User: The target is the bacterial cobalamin biosynthesis protein CbiX.

Target sequence: MDSKKTIKEKIGLLIIDHGSRKREANHMLFEIVKLVRSIKPDLIIYGAHMELAVPTIEDGIKWCIKNGATHIIAHPYMLSPGRHAKEDIPRMINTIVSKKSNITYEVTDPLGVDTRIAELVLKRSGF

Starting nanobody, numbered sequentially along its chain: DVQLQASGGGSVQAGGSLRLSCVASQNLSDDWNLGWYRQVPGSQRERVALIRGDVLNYAGSVEGRFTISRDNAKNSIYLQMNNLKPEDSAVYYCRAQGPRGYWGQGTQVTVSS

Predicted structure:
């Protein structure tokens, strides 16, 4: 007989980029975090880097849990579904969460194809 | 690769019940995040219920009405859906997320008022 525990759902959103040796690139992720938070002020949201910089994915997961998250939505902050988005990030999340009780998680698709991205391309290109 | 086979959908009157099943082609680790999602045409897939080890997570709209469970001996996960409402009508998909993620094919649930 399985002993099961229903958790009270509190969503933490963790956006994850590749990471960079360039501080300005790593900072840009947190500008996105600020924008998302301005749109949804009550959301537990943070950023993390796969490598080369802190916070790491593990740091980001710990931060979300410390701030009350019981369900972590990991979003690969990347344009396309390459190996990092489809394999590496999901594997890293799975490894880290296997050591944590009382939480669930999911990994979303990356940014991919969206009208809003197409509009941004036009804007950046002077249209 | 893991194949997932979902079944158990159908039509039911509001207030009724259905039980969805999803059979995996191989044993799934207890620490994988397993569950059910649903999608109404024109909308994004939304989470319904997840199970990981002993931890259960439900979307607020289904908590108290739906129960997720697993049977490791049969490589299966289940969704018991009680007190169904018309807004529960959707295509339901099972998912297994370990180091990689896998989707089953959908099974239609239709709830008539």
């Amino acid at each position: 007989m399985d002993s099961k525990k229903t958790i009270k759902e509190k969503i933490g959103l963790l956006i994850i980029d590749h990471g960079s040796r360039k501080r300005e690139a790593n900072h840009m992720l947190f500008e996105i975090v600020k924008l998302v938070r301005s749109i949804k002020p009550d959301l537990i949201i943070y950023g993390a880097h796969m490598e080369l910089a802190v916070p790491t994915i593990e740091d980001g997961i710990k931060w979300c849990i410390k701030n009350g998250a019981t369900h972590i939505i990991a979003h690969p902050y990347m344009l396309s579904p390459g190996r990092h988005a489809k394999e590496d990030i999901p594997r890293m999340i799975n490894t880290i969460v296997s050591k944590k009780s009382n939480i669930t998680y999911e990994v979303t698709d990356p940014l991919g194809v969206d009208t809003r991205i197409a509009e941004l391309v036009l804007k950046r290109s002077g249209f | 690769d893991v194949q997932l086979q979902a079944s158990g959908g159908g039509s039911v009157q509001a207030g009724g019940s259905l039980r969805l099943s999803c059979v995996a082609s191989q044993n799934l680790s207890d620490d994988w995040n397993l569950g059910w999602y649903r999608q109404v045409p024109g909308s994004q897939r939304e989470r319904v219920a997840l199970i990981r080890g002993d931890v259960l997570n439900y979307a607020g709209s289904v908590e108290g009405r739906f129960t997720i469970s697993r049977d490791n001996a049969k490589n299966s996960i289940y969704l018991q859906m009680n007190n169904l409402k018309p807004e529960d009508s959707a295509v339901y998909y099972c998912r297994a997320q370990g180091p990689r993620g896998y989707w089953g094919q959908g099974t239609q649930v239709t709830v008539s008022s």

The structures and binding outcomes here are all computed, with no affinity measurements behind them.

What does N33F/P99A do to the binder?

Expert: In CDR1, N33 rests against target Y105 and hydrogen-bonds to its backbone, while P99 in CDR3 touches target R91 and N94. The pair is expected to reduce affinity greatly. No reliable binding pose emerges. Phenylalanine may be too bulky at 33, but its effect cannot be separated from losing the proline.

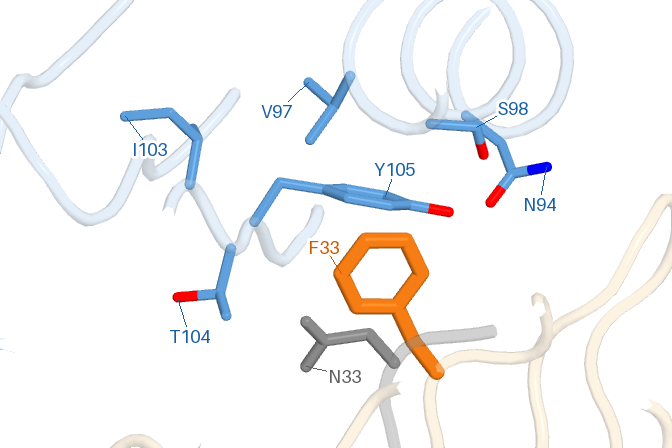
Binder N33F near target T104 and Y105, with the old side chain gray, the new one orange and target residues blue. In every panel, a dashed line is a polar contact in that particular model; only those that persist from model to model count as bonds in the text.

User: What about N33L/L56S?

Expert: N33 contacts target Y105, and L56 in CDR2 lies against target K4 and K5, pairing its backbone with K5 and I7. Predicted affinity falls sharply, and the binder's placement is uncertain. Leucine cannot form side-chain hydrogen bonds and serine offers less packing surface, so either could contribute.

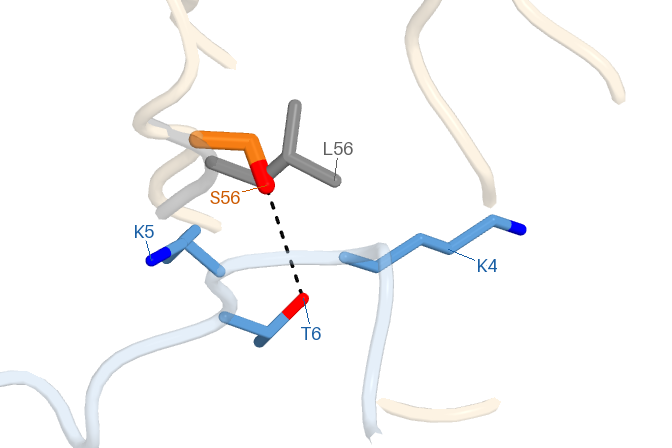
Binder L56S beside target K4, K5 and T6.

User: And L50F/L56Y/N57V?

Expert: All are in CDR2, where L50 touches target T104, L56 touches K4 and K5, and N57 touches I7 and T104. This variant is expected to enhance affinity and becomes the running best. F50 adds target H71, Y56 preserves the backbone pairing, and V57 meets target E9 and T104. Better packing may outweigh a lost salt bridge between binder D54 and target K4, though no single mutation can be credited.

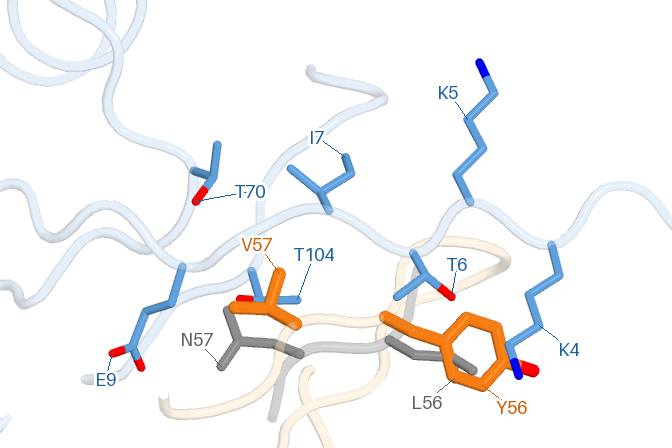
Binder L56Y/N57V with target K4, K5, I7, E9 and T104.

User: How does adding V55Y/R95I fare?

Expert: V55 in CDR2 sits against target N102 and I103, and R95 in CDR3 only grazes target V107. The change is expected to reduce affinity substantially. Y55 contacts target K5, S101 and N102 but leaves I103, and I95 finds no lasting contact. The ring may fit poorly, or removing a positive charge near target E106 may be costly.

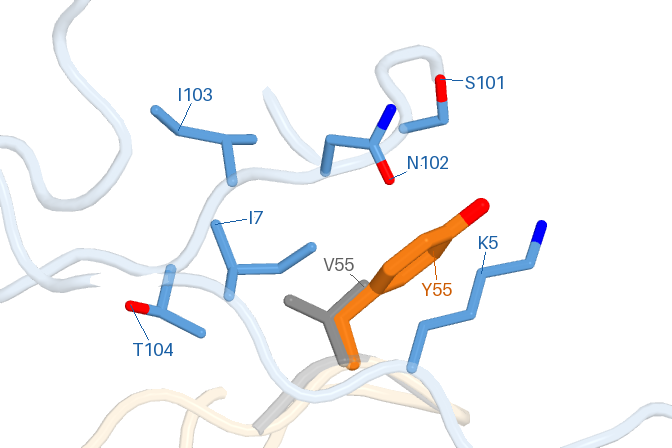
Binder V55Y among target K5, S101, N102 and I103.

User: What happens with F50I/G98M?

Expert: F50 lies on target H71 and T104, while G98 in CDR3 brushes target P90, N94 and Y105. Affinity is expected to stay about the same, so the running best stands. I50 keeps the same partners, suggesting that a ring is not essential there, and M98 makes no persistent contact.

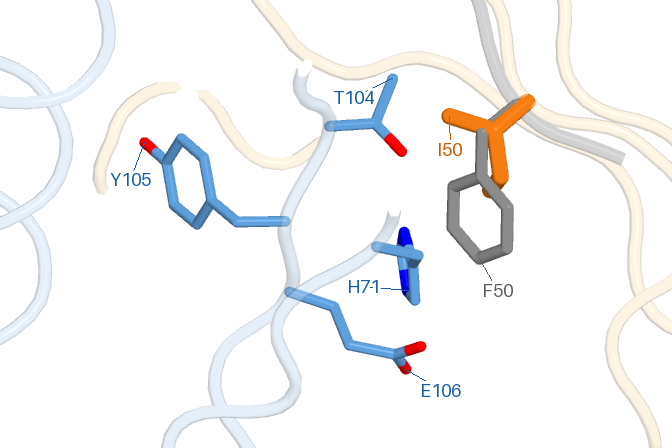
Binder F50I beside target H71 and T104.

User: And N33T/F50Q?

Expert: N33 touches target T104 and Y105 and bonds to the Y105 backbone; F50 touches target H71 and T104. Together the mutations are expected to enhance affinity, giving a new running best. Both new residues retain those contacts. Elsewhere, binder R95 gains a salt bridge to target E106, and binder Q97 meets E106 and bonds to the target V107 backbone. The benefit may therefore be indirect, through a better-seated CDR3.

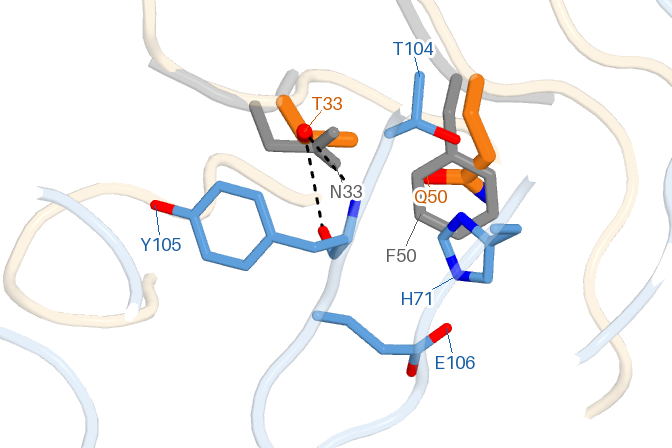
Binder N33T/F50Q with target H71, T104, Y105 and E106.

User: What does T33L/Y56F do from there?

Expert: T33 bonds to the target Y105 backbone, and Y56 leans on target K4 while pairing with K5 and I7. A large loss of affinity is predicted, with no dependable pose. Leucine at 33 has now accompanied this result with different partner mutations, which suggests that the site needs a small polar residue.

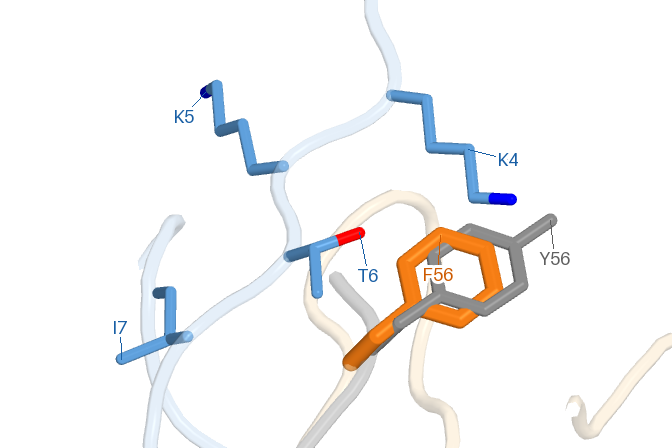
Binder Y56F overlaid on the earlier design's pose, near target K4, K5 and I7.

User: How about R52I/D54L/Y58T?

Expert: In CDR2, R52 hydrogen-bonds to the backbone of target V97, K100 and I103. D54 touches target S3 and pairs with K5, while Y58 touches target T6 and pairs with I7 and E9. This set is expected to reduce affinity severely. The binder cannot be placed with confidence. Isoleucine cannot reproduce arginine's reach or hydrogen bonds, a plausible cause, although the other mutations may contribute.

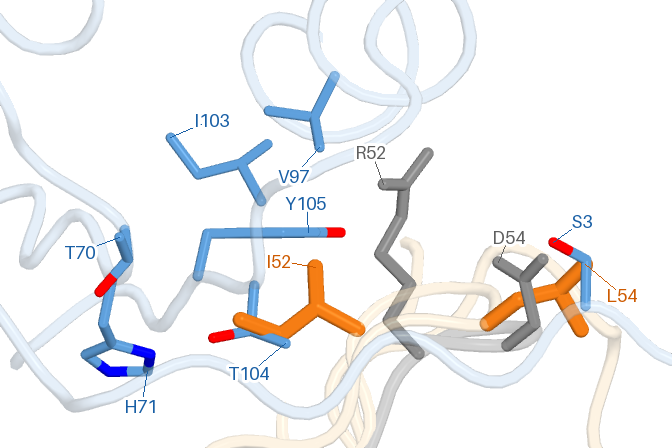
Binder R52I/D54L overlaid on the earlier design's pose, with target S3, V97 and I103.

User: And D31V/R52L?

Expert: D31 in CDR1 contacts target S98, near where binder R52 bonds to the target backbone. Predicted affinity drops steeply, again without a settled pose. Losing R52 is the common thread with the previous variant. Arginine is well suited to exposed carbonyls at a helix end, though neither variant isolates its role.

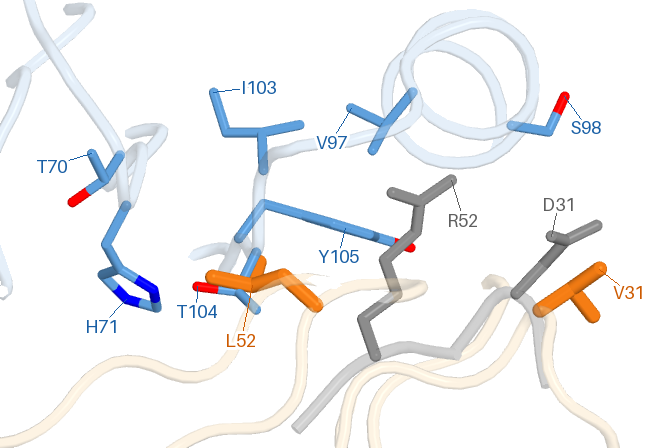
Binder D31V/R52L overlaid on the earlier design's pose, with target V97, S98 and I103.

User: What is predicted for V57A/G98Y?

Expert: V57 rests on target E9 and T104, and the G98 backbone now bonds to target Y105. The variant is expected to reduce affinity greatly and yields no trustworthy complex. Alanine may leave a gap, or tyrosine may crowd CDR3.

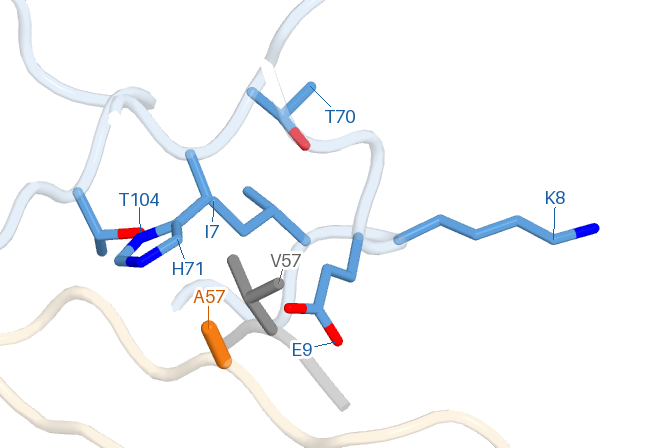
Binder V57A near target I7, E9 and T104.

User: And V57P/G98R at the same positions?

Expert: The starting contacts are again V57 with target E9 and T104, and G98 with target Y105. Here too, modelled affinity is far lower and the pose is unresolved. Proline could distort the stretch of CDR2 that pairs with the target strand. Arginine may also interfere, but the earlier tolerance of methionine argues against a strict need for glycine at 98.

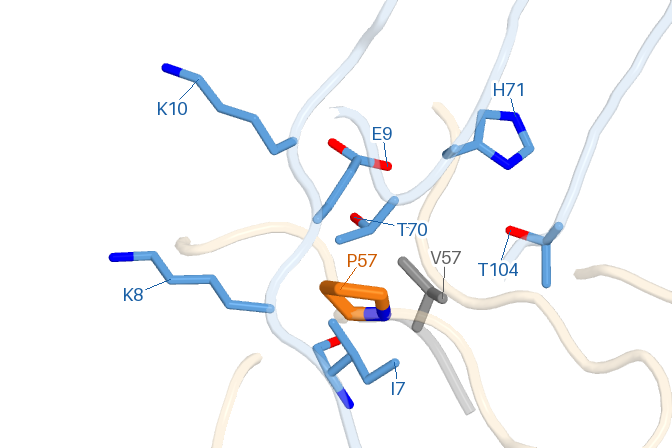
Binder V57P overlaid on the earlier design's pose, near target I7, E9 and T104.

User: What about T33I/Q97M?

Expert: T33 sits on target T104 and Y105. Q97 in CDR3 runs along target Y105, E106 and V107, hydrogen-bonding to Y105 and V107. These mutations are expected to reduce affinity sharply, leaving no clear binding mode. Isoleucine is branched like threonine but larger and without a hydroxyl, so branching alone seems insufficient at 33, though Q97M may share the cost.

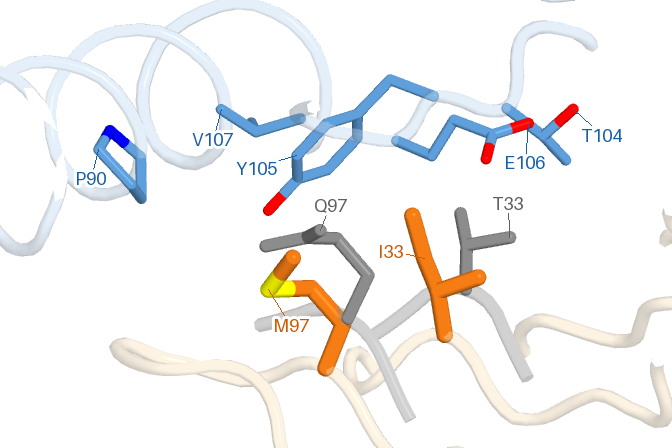
Binder T33I/Q97M with target T104, Y105, E106 and V107.

User: How does T33H/G98N compare?

Expert: T33 and G98 both hydrogen-bond to target Y105. Much weaker binding is predicted, and no pose is reliable enough to give new contacts. Histidine is polar, so size may also matter at 33, but replacing the flexible glycine clouds that inference.

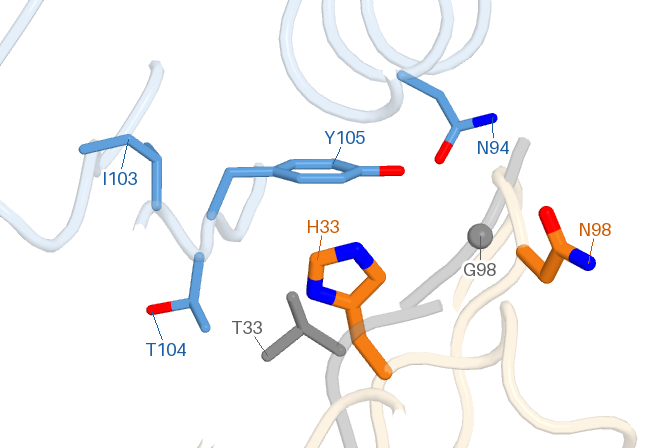
Binder T33H/G98N near target N94, T104 and Y105.

User: And Y56W/Y58N?

Expert: Y56 lies against target K4, and Y58 against target T6. The pair is expected to reduce affinity. Backbone pairing survives at both positions, and W56 reaches target T6 as well as K4, but N58 loses the packing against T6. This suggests that the ring at 58 adds something beyond the backbone bonds.

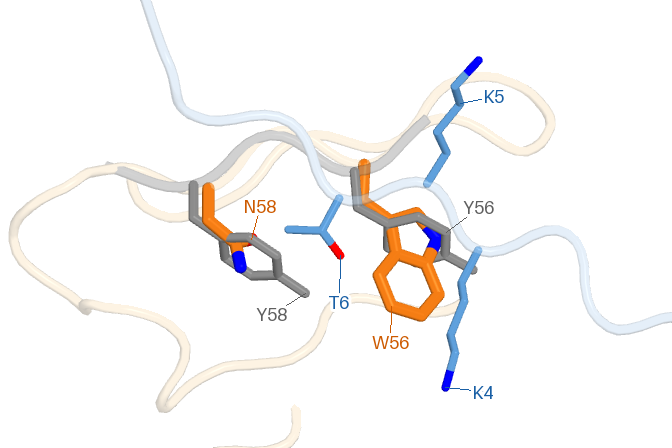
Binder Y56W/Y58N beside target K4, K5 and T6.

User: What comes of Y56E/A59L/Q97M?

Expert: Y56 contacts target K4, A59 in CDR2 skims target E9, and Q97 bonds to the target V107 backbone. Affinity is expected to fall. E56 forms a salt bridge with target K4, and L59 still hardly reaches E9. M97 adds target P90 but loses the bond to V107. A probably exposed salt bridge may not repay the loss of that bond and the aromatic ring.

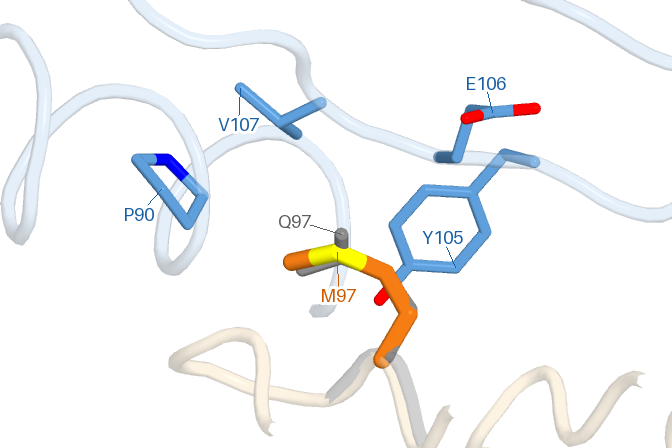
Binder Q97M with target P90, Y105, E106 and V107.

User: What about Q50F/V55L?

Expert: Q50 touches target H71 and T104, while V55 now touches only target N102. This variant is expected to enhance affinity and becomes the running best. F50 keeps the same partners, whereas L55 reaches target K5, I7, N102, I103 and T104. Binder Y56 also gains target T6, and binder V57 gains target I7. Leucine plausibly fills the space between the target's strands, although its effect is not isolated from Q50F.

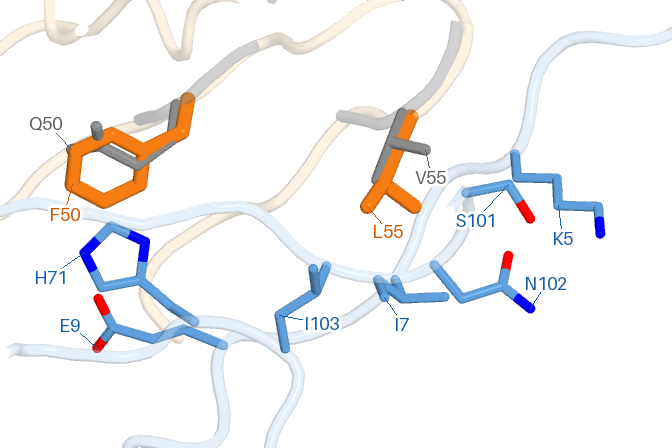
Binder Q50F/V55L with target K5, I7, H71, N102 and I103.

User: And F50L/D54L?

Expert: F50 rests on target H71 and T104; D54 touches target S3 and pairs with the K5 backbone. The change is expected to reduce affinity. Both leucines keep those contacts, so these do not explain the loss. Nearby, binder R47 trades packing on target E9 and I73 for H71 and a salt bridge with E106, and binder V57 leaves target T104.

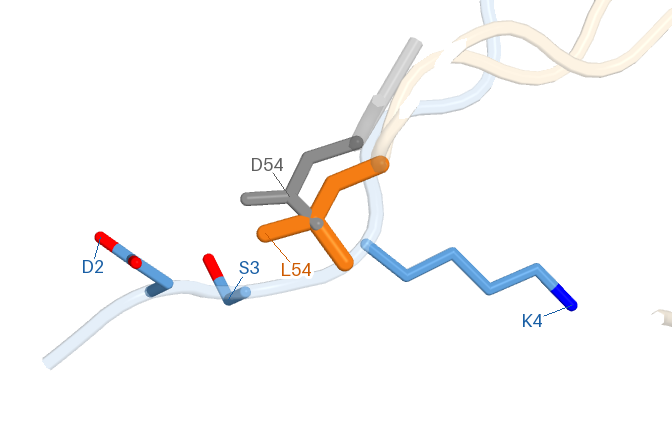
Binder D54L beside target D2, S3 and K4.

User: How does T33L/Y56F/Y58A fare?

Expert: T33 bonds to target Y105, Y56 lies on target K4 and T6, and Y58 also covers T6. The combination is expected to reduce affinity greatly, and no convincing pose forms. That matches the other variants with leucine at 33, and removing the ring at 58 may add to the loss.

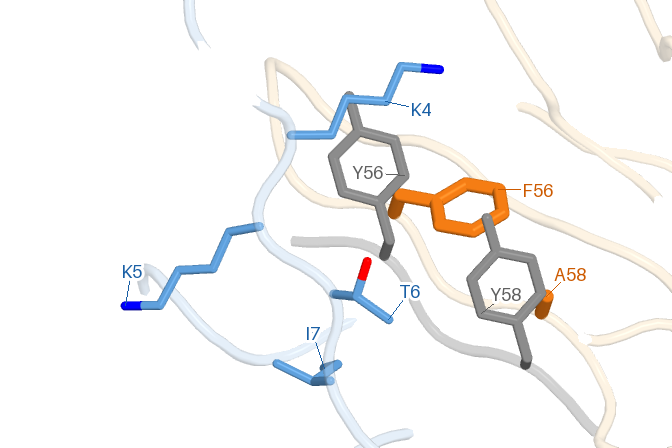
Binder Y56F/Y58A near target K4, T6 and I7.

User: Which design is best overall, and what does this target want from a binder?

Expert: The best carries N33T/L50F/V55L/L56Y/N57V. It has a confidently modelled interface, and its predicted affinity is far above that of the starting nanobody.

Its sequence is: DVQLQASGGGSVQAGGSLRLSCVASQNLSDDWTLGWYRQVPGSQRERVAFIRGDLYVYAGSVEGRFTISRDNAKNSIYLQMNNLKPEDSAVYYCRAQGPRGYWGQGTQVTVSS

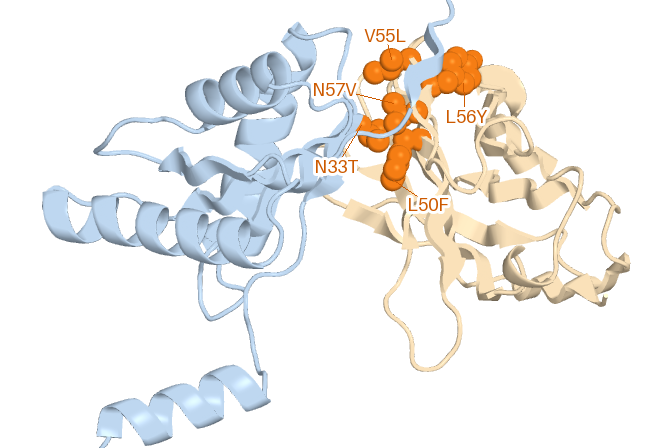
The whole final complex, with the target pale blue, the binder pale orange and side chains that differ from the start as orange spheres.

The predictions favor a CDR2 whose backbone at 54, 56 and 58 pairs with target K5, I7 and E9. Along that stretch they favor leucine at 55, valine at 57 and tyrosines at 56 and 58. Binder position 50, facing target H71 and T104, is more permissive, with both phenylalanine and glutamine appearing in improved variants.

They also favor polar anchors on the binder: a small hydrogen-bonding residue such as threonine at 33 against target Y105, arginine at 52 for the target backbone at V97, K100 and I103, arginine at 95 for target E106, and glutamine at 97 for the target V107 backbone. The binder's framework helps too, with Y37 on target E106 and R47 on target E9.

The predictions disfavor larger or hydrophobic residues at 33, hydrophobic replacements for R52, R95 or Q97, tyrosine at 55, alanine or proline at 57, and loss of the ring at 58. No variant replacing G98 improves predicted affinity. Because every variant combines mutations, these preferences for individual positions remain inferences.